The target is a DUF2285 domain-containing protein from an unclassified Mesorhizobium.

Target sequence: MKPGLLEEVPWSDDSMTVYDKENYTIYLQILDACADNATIEEMAELILGIDPALEPVRARNAVRSHIDRANWMVTTGSKHLFAG

Starting nanobody, numbered sequentially along the chain: QVQLVESGGGLAKPGGSLRLSCVATGTISSDSRMGWYRQAPGKDRELVAEIIGRFFTDYADSVKGRFTISRDDAKNAVYLQMSDLKSEDTAVYYCNIILIEVGRYRVTEYDYWGQGTRVTVSS

Predicted structure:
């Protein structure tokens, strides 16, 4: 797994976390790959740096965790910015 | 090939207001990160406020409730509205824009800085 990444994304329903801010580009990559119908194994290996053959459960968990957080950010999370 | 032009700095009295502007030459994507940093004499540069993408903002604790960051994509601009100014806000303020280009397996970041605009708060 690439340095600084977690299998389970730290979650807040109210805001971006420190992890989110530090890994914003990972979420952008995940969203781009999902839109292009990449497989979970492909995203695990090439975006998160997890070998899906050696660690298949970790790969699936990490990809799903990051997908869920990225989707939150573009739907629910974007609604938490207050209009001035 | 992005250049940043800052304006709006100057002299203010405690309790006063200033609005900093930073206008970029060239196209800024909605995925970009934009921010204001400041450096007071003898201190390290510190983050004041940032916008991550179009909607997420973060502020230094020392400026929460007093400063507001905003962006205007039509003008390729980022702003810092400063209110209730204090002497501790005296610093050179720098605009920062990180352009983010995303490929499936590659991310490229282009980091741009303005030259700085001086803000002085004194009685």
């Amino acid at each position: 797994m690439k340095p600084g990444l977690l299998e389970e994304v730290p979650w807040s329903d109210d805001s971006m976390t420190v992890y989110d801010k530090e890994n914003y580009t990972i979420y952008l990559q995940i969203l781009d790959a999902c839109a292009d119908n990449a497989t979970i194994e492909e995203m695990a290996e090439l975006i998160l740096g997890i070998d899906p053959a050696l660690e298949p459960v970790r790969a699936r968990n990490a990809v799903r965790s990051h997908i869920d957080r990225a989707n939150w950010m573009v739907t629910t999370g974007s609604k938490h910015l207050f209009a001035g | 090939q992005v250049q940043l032009v800052e304006s709006g700095g100057g002299l203010a009295k405690p309790g006063g207001s200033l609005r900093l502007s930073c206008v970029a030459t060239g196209t800024i994507s909605s995925d970009s990160r934009m921010g204001w940093y400041r450096q007071a004499p003898g201190k390290d540069r510190e983050l004041v406020a940032e916008i991550i993408g179009r909607f997420f903002t973060d502020y230094a604790d020392s400026v929460k409730g007093r400063f507001t960051i905003s962006r205007d994509d039509a003008k390729n601009a980022v702003y810092l509205q400063m209110s209730d100014l204090k002497s501790e806000d005296t610093a050179v303020y720098y605009c920062n824009i990180i352009l983010i280009e995303v490929g499936r397996y590659r991310v490229t970041e282009y980091d741009y800085w303005g030259q700085g605009t001086r803000v002085t708060v004194s009685s």

Every structure and binding outcome here is a computational prediction, not a measurement.

## F56→Y

The binder's F56, in CDR2, rests against target M16, M73 and L81. Would F56→Y mature affinity? No, predicted affinity stays flat. Tyrosine keeps M16 and hydrogen-bonds to target K21 but leaves M73 and L81, plausibly an even trade.

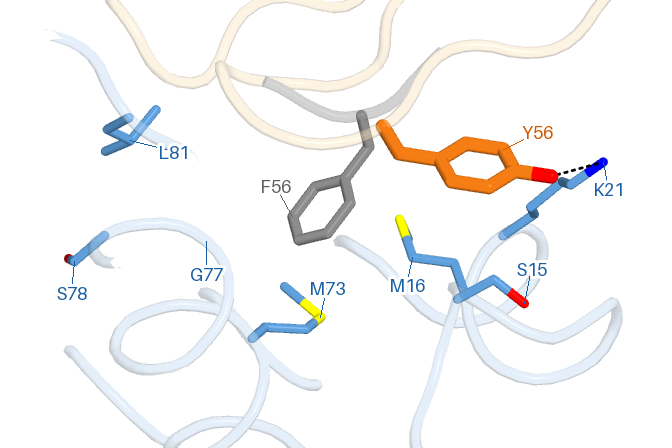
F56→Y near target M16, K21, M73 and L81, with the old side chain gray, the new one orange and target residues blue. Only one of the repeated predictions is pictured each time, with dashes for its possible hydrogen bonds; the text counts only contacts that most of the models share.

## F56→L and V102→I

V102, in CDR3, touches target L28 and Q29. How do V102→I and F56→L affect the bound state? It is predicted to be destabilised. The candidate cannot be placed reliably, so no contacts explain the loss.

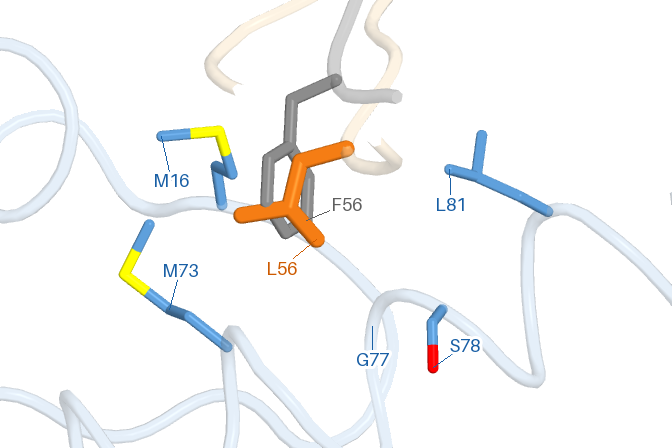
F56→L beside target M16, M73 and L81.

## I52→D and R104→F

CDR2's I52 touches target M16, K21 and Y24, while CDR3's R104 forms salt bridges with target D36 and E42. Are I52→D and R104→F harmful or helpful? Very harmful, by prediction. No dependable pose emerges, but burying a charge and removing salt bridges could both be costly.

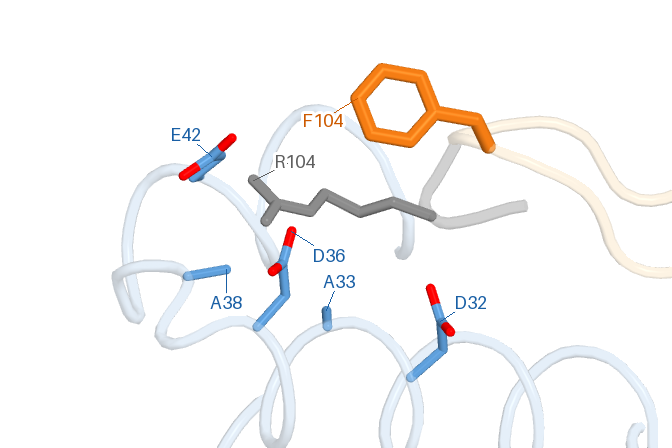
R104→F laid onto the earlier pose, near target D32, D36 and E42.

## F56→W

What's the binding outcome of F56→W, which enlarges the ring facing target M16, M73 and L81? A predicted improvement, making this candidate the incumbent, the design that further mutations build on. Tryptophan retains those neighbours and adds target D20, Y24 and Y27, so its broader ring probably fills the site better.

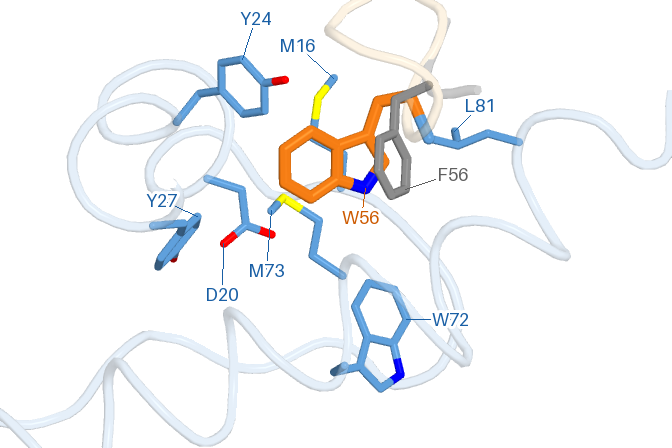
F56→W among target M16, Y24, Y27, M73 and L81.

## R54→A

R54, in CDR2, only grazes target S78 and F82. How does R54→A change affinity? The prediction is that it falls. Alanine makes no lasting contact, and binder I51, F55 and W56 lose touch with target F82, Y24 and Y27, respectively. Despite gains elsewhere, this hints at an indirect cost through the loop.

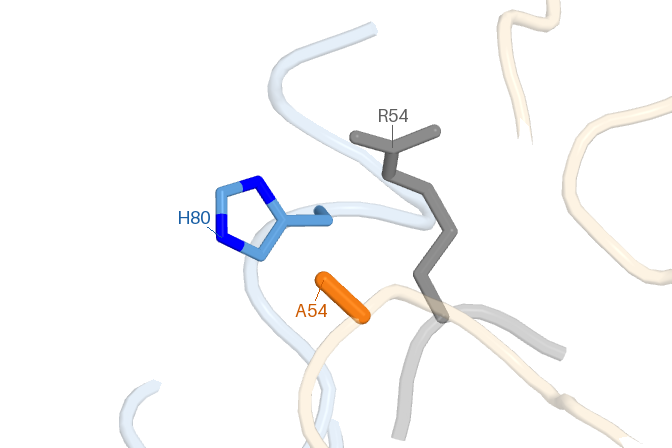
R54→A near target H80, with the old binder laid onto the new pose.

## T57→D and Y105→L

CDR2's T57 brushes target M16 and L81, and CDR3's Y105 leans on target L46 and I47. Would T57→D with Y105→L mature affinity? No, computed affinity holds level. Leucine preserves the hydrophobic contacts. Aspartate forms a salt bridge with target K79, perhaps offset by binder W56 leaving L81.

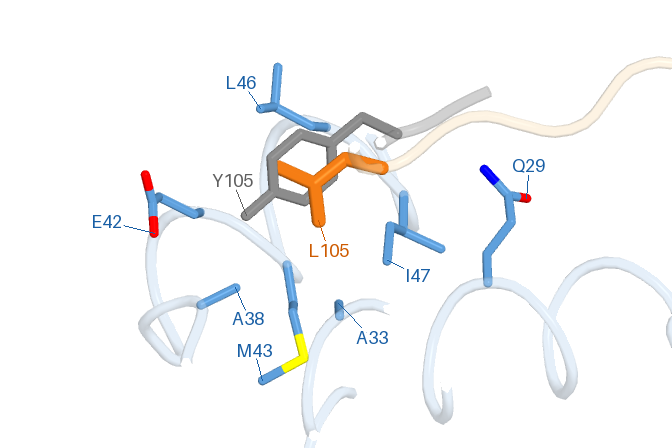
Y105→L beside target E42, L46 and I47.

## I52→F and Y105→N

I52 sits against target M16, K21 and Y24, and Y105 against L46 and I47. What do I52→F and Y105→N do to the bound state? Its modelled stability is essentially unaltered. Phenylalanine keeps the same partners while asparagine retains only L46, suggesting some latitude at both positions.

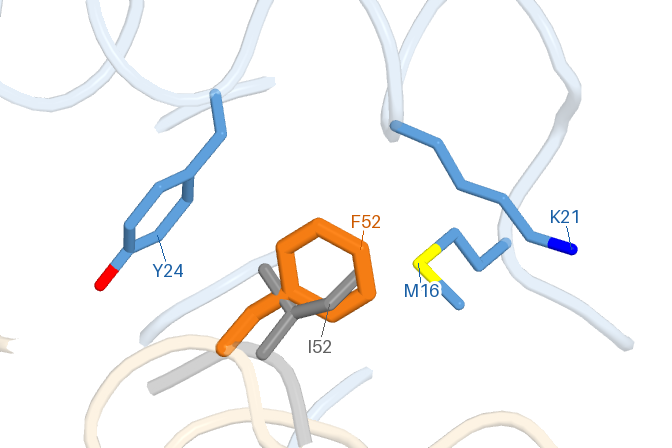
I52→F against target M16, K21 and Y24.

## I52→V and L99→N

I52→V shortens the side chain touching target M16, K21 and Y24, while L99→N changes a CDR3 residue with no consistent target contact. Is the pair harmful or helpful? Helpful, the prediction says, and both mutations join the incumbent. Valine touches only Y24, and asparagine stays off the target. Binder W56 picks up K21, but other contacts disappear, leaving the gain unexplained.

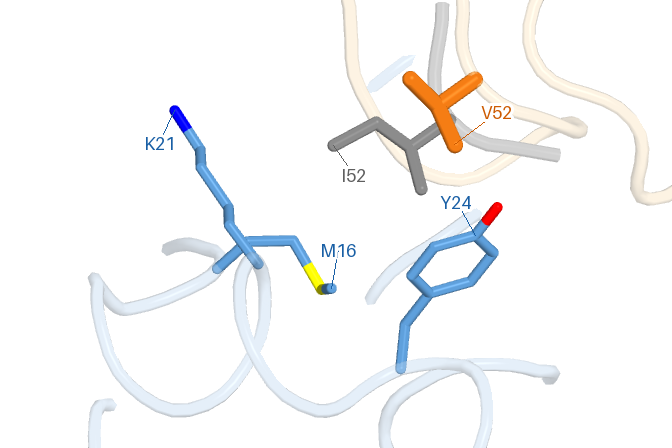
I52→V beside target M16, K21 and Y24.

## W56→F and Y105→F

W56 now meets target M16, K21 and Y24, while Y105 touches L46 and I47 and makes a backbone hydrogen bond with Q29. What comes of W56→F with Y105→F? A reduction in predicted binding. F56 loses Y24, and F105 gives up the Q29 bond while reaching target E42. This candidate alone cannot separate their effects.

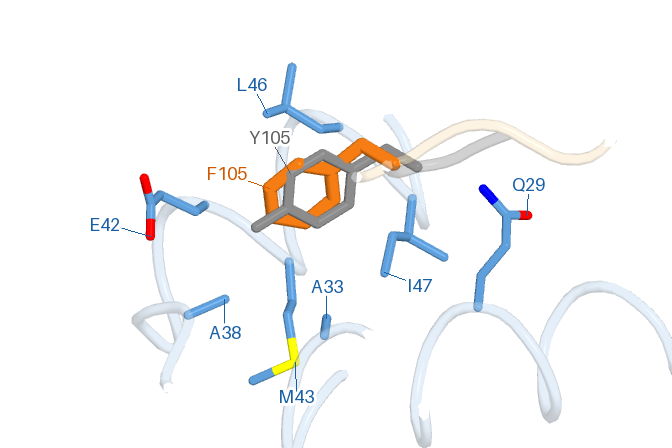
Y105→F near target Q29, E42, L46 and I47.

## Y105→F

How does Y105→F alone, beside target Q29, L46 and I47, change affinity? It is expected to leave it unchanged. The ring again touches target E42, L46 and I47. The hydroxyl seems dispensable, which points to W56→F as the cause of the previous loss.

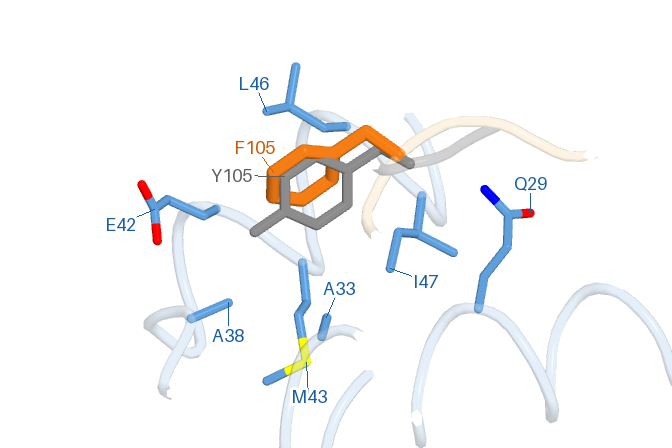
Y105→F among target A33, E42, L46 and I47.

## G103→R and Y110→D

In CDR3, G103 skims target D32 and Y110 has no stable target partner. Would G103→R with Y110→D mature affinity? Yes, predicted affinity rises, and this becomes the incumbent. Neither new residue engages the target more, but binder D31 and I100 gain contact with target Y24, and binder F55 with target V74. The benefit may be indirect, and neither mutation can claim it alone.

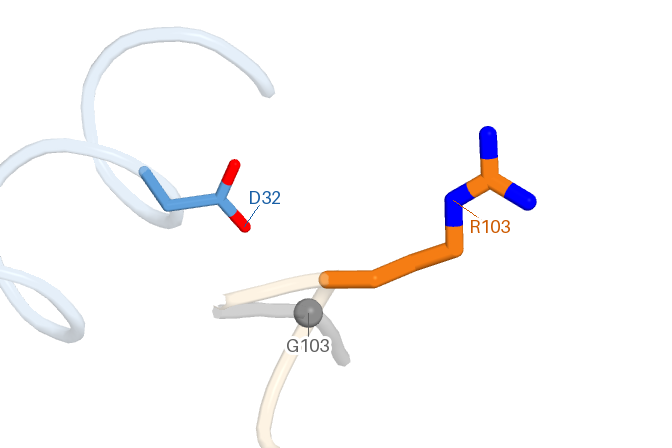
G103→R next to target D32.

## V52→K and G53→N

V52 rests on target Y24, which its CDR2 neighbour G53 just reaches. How do V52→K and G53→N affect the bound state? It is strongly destabilised in the prediction. Both new residues contact Y24, while binder F55 loses it and binder T57 leaves target L81. Added bulk and charge may disrupt the loop's fit.

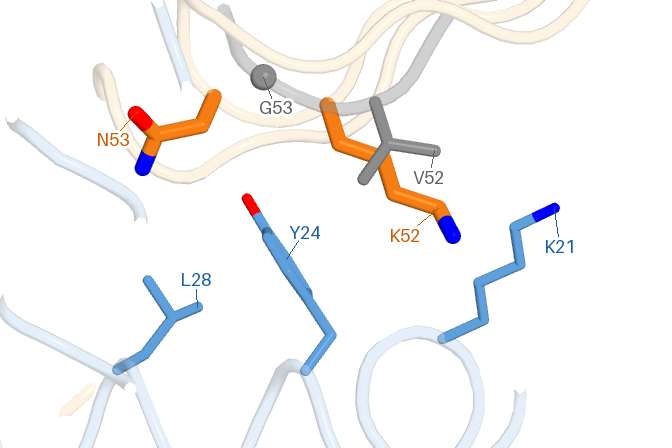
V52→K and G53→N near target K21, Y24 and L28.

## V107→A

CDR3's V107 lies against target T25 and Q29. Is V107→A harmful or helpful? Neither, as modelled. Alanine keeps Q29 and loses T25, while new contacts from binder R33 and I100 may compensate.

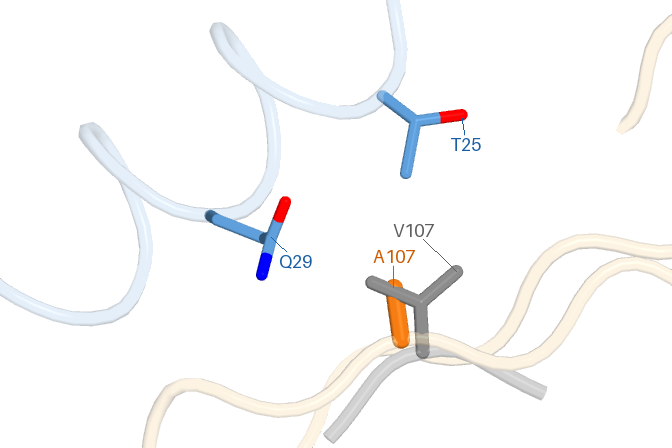
V107→A beside target T25 and Q29.

## R54→K and Y105→F

R54 now touches target F82, while Y105 meets Q29, A33, L46 and I47 and hydrogen-bonds to E42. What's the outcome of R54→K with Y105→F? No meaningful shift in predicted binding. Lysine only brushes target S78 and L81. Phenylalanine loses the E42 bond but adds target A38 and M43, so packing may suffice here.

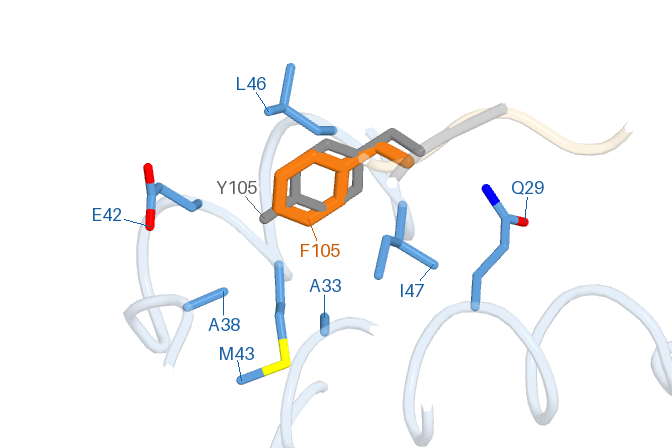
Y105→F among target A38, E42, M43, L46 and I47.

## R54→S and R103→K

R54 leans on target F82, and R103 grazes target D32. How do R54→S and R103→K change affinity? Computed affinity stays about the same. Serine skims target S78 and L81, and lysine remains marginal at D32. Position 54 apparently needs no long side chain here, so length alone is unlikely to explain alanine's earlier cost.

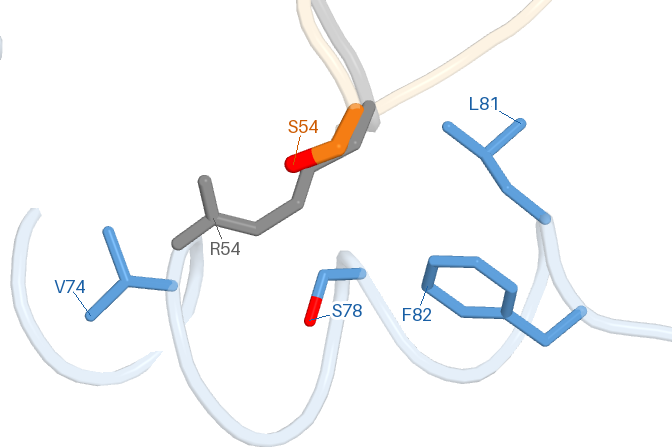
R54→S near target S78, L81 and F82.

## T57→D and R103→S

T57 contacts target L81, while R103 hardly reaches target D32. Would T57→D with R103→S mature affinity? No, modelled affinity is flat. Aspartate keeps L81, and S103 makes a backbone hydrogen bond with target Q29. A positive charge at 103 seems unnecessary.

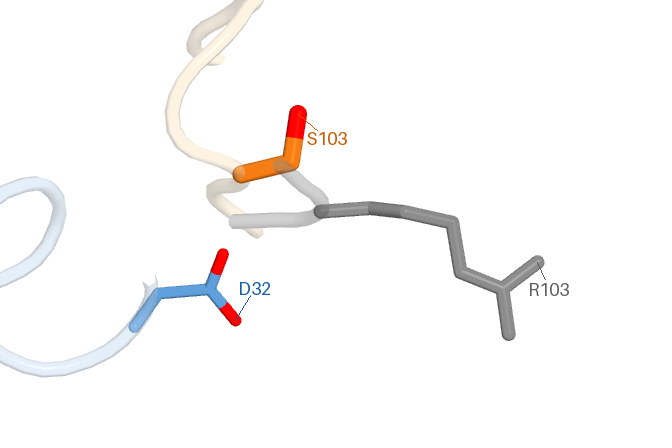
R103→S beside target D32.

## W56→F

W56 spans target M16, K21 and Y24. What does W56→F alone do to the bound state? It is computed to be less stable. Phenylalanine keeps M16 and K21 and reaches target L81 but loses Y24, and binder R54 leaves target F82. Tryptophan's reach to Y24 probably matters.

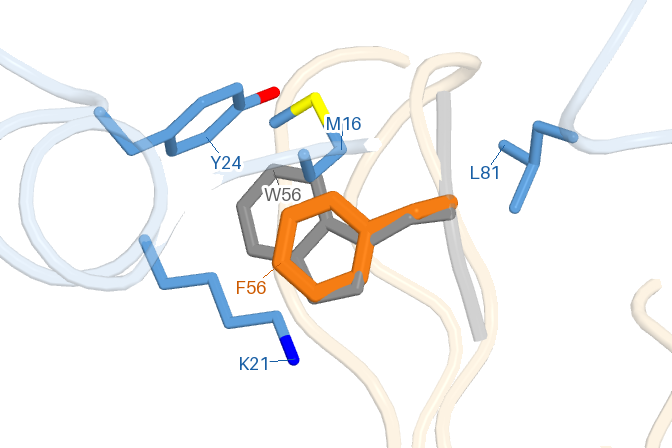
W56→F among target M16, K21, Y24 and L81.

## T57→I and V102→P

T57 touches target L81, and V102 meets target L28, Q29 and D32. Are T57→I and V102→P harmful or helpful? Neither, by prediction. Isoleucine holds L81, while proline retains only L28. New hydrogen bonds from binder R54 to target V74 and S78 may balance that loss.

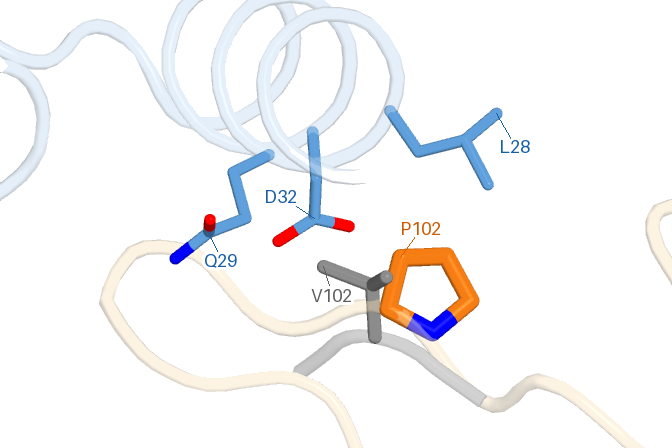
V102→P near target L28, Q29 and D32.

## F55→H and I100→H

CDR2's F55 nestles against target Y24, M73 and V74, and CDR3's I100 also touches Y24. How do F55→H and I100→H change affinity? They lower predicted affinity sharply. H55 contacts target V74 and F82, and H100 target T25. Both leave Y24, as does binder W56, suggesting that these more polar rings suit the hydrophobic cluster poorly.

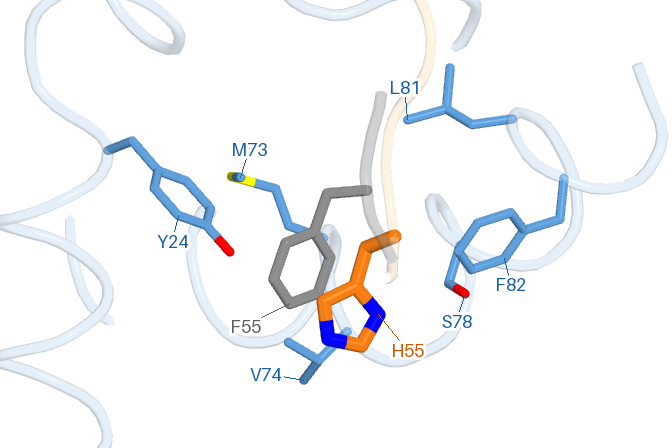
F55→H among target Y24, M73, V74 and F82.

## What the predictions favor

The best design carries I52→V, F56→W, L99→N, G103→R and Y110→D. It is predicted to bind far better than the start, with moderate confidence in its interface.

Final sequence: QVQLVESGGGLAKPGGSLRLSCVATGTISSDSRMGWYRQAPGKDRELVAEIVGRFWTDYADSVKGRFTISRDDAKNAVYLQMSDLKSEDTAVYYCNIINIEVRRYRVTEDDYWGQGTRVTVSS

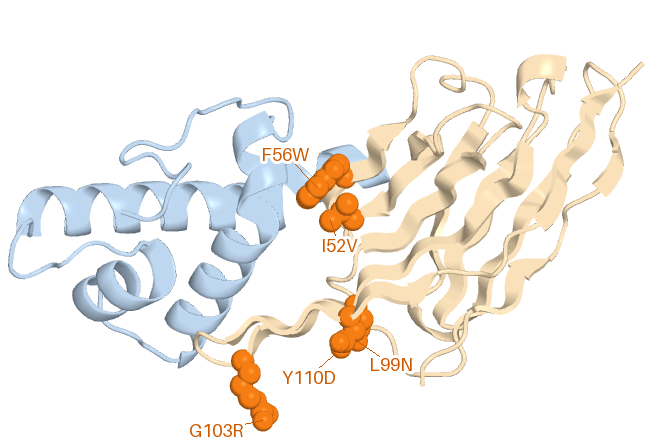
The final complex, with the target pale blue, the binder pale orange and side chains that differ from the start as orange spheres.

The predictions favor a hydrophobic cluster around target Y24, built from binder V52, F55, W56 and I100. Tryptophan at 56 is the clearest preference, supported by single mutations in both directions. Position 52 accepts valine, isoleucine or phenylalanine in the combinations tried.

Salt bridges flank this cluster, from binder D58 to target K21 and binder R104 to target E42, though neither is tested alone. Binder 105 covers target L46 and I47 about as well with phenylalanine as with tyrosine, and binder positions 57, 103 and 107 look permissive. The polar N99 and D110 arrive in favorable pairs without steady target contacts.

The predictions argue against shrinking W56 or placing alanine at 54. The largest losses come from paired mutations, so the blame is uncertain, but they suggest avoiding charge at binder 52, crowding at 53, removal of R104, and polar replacements for F55 and I100.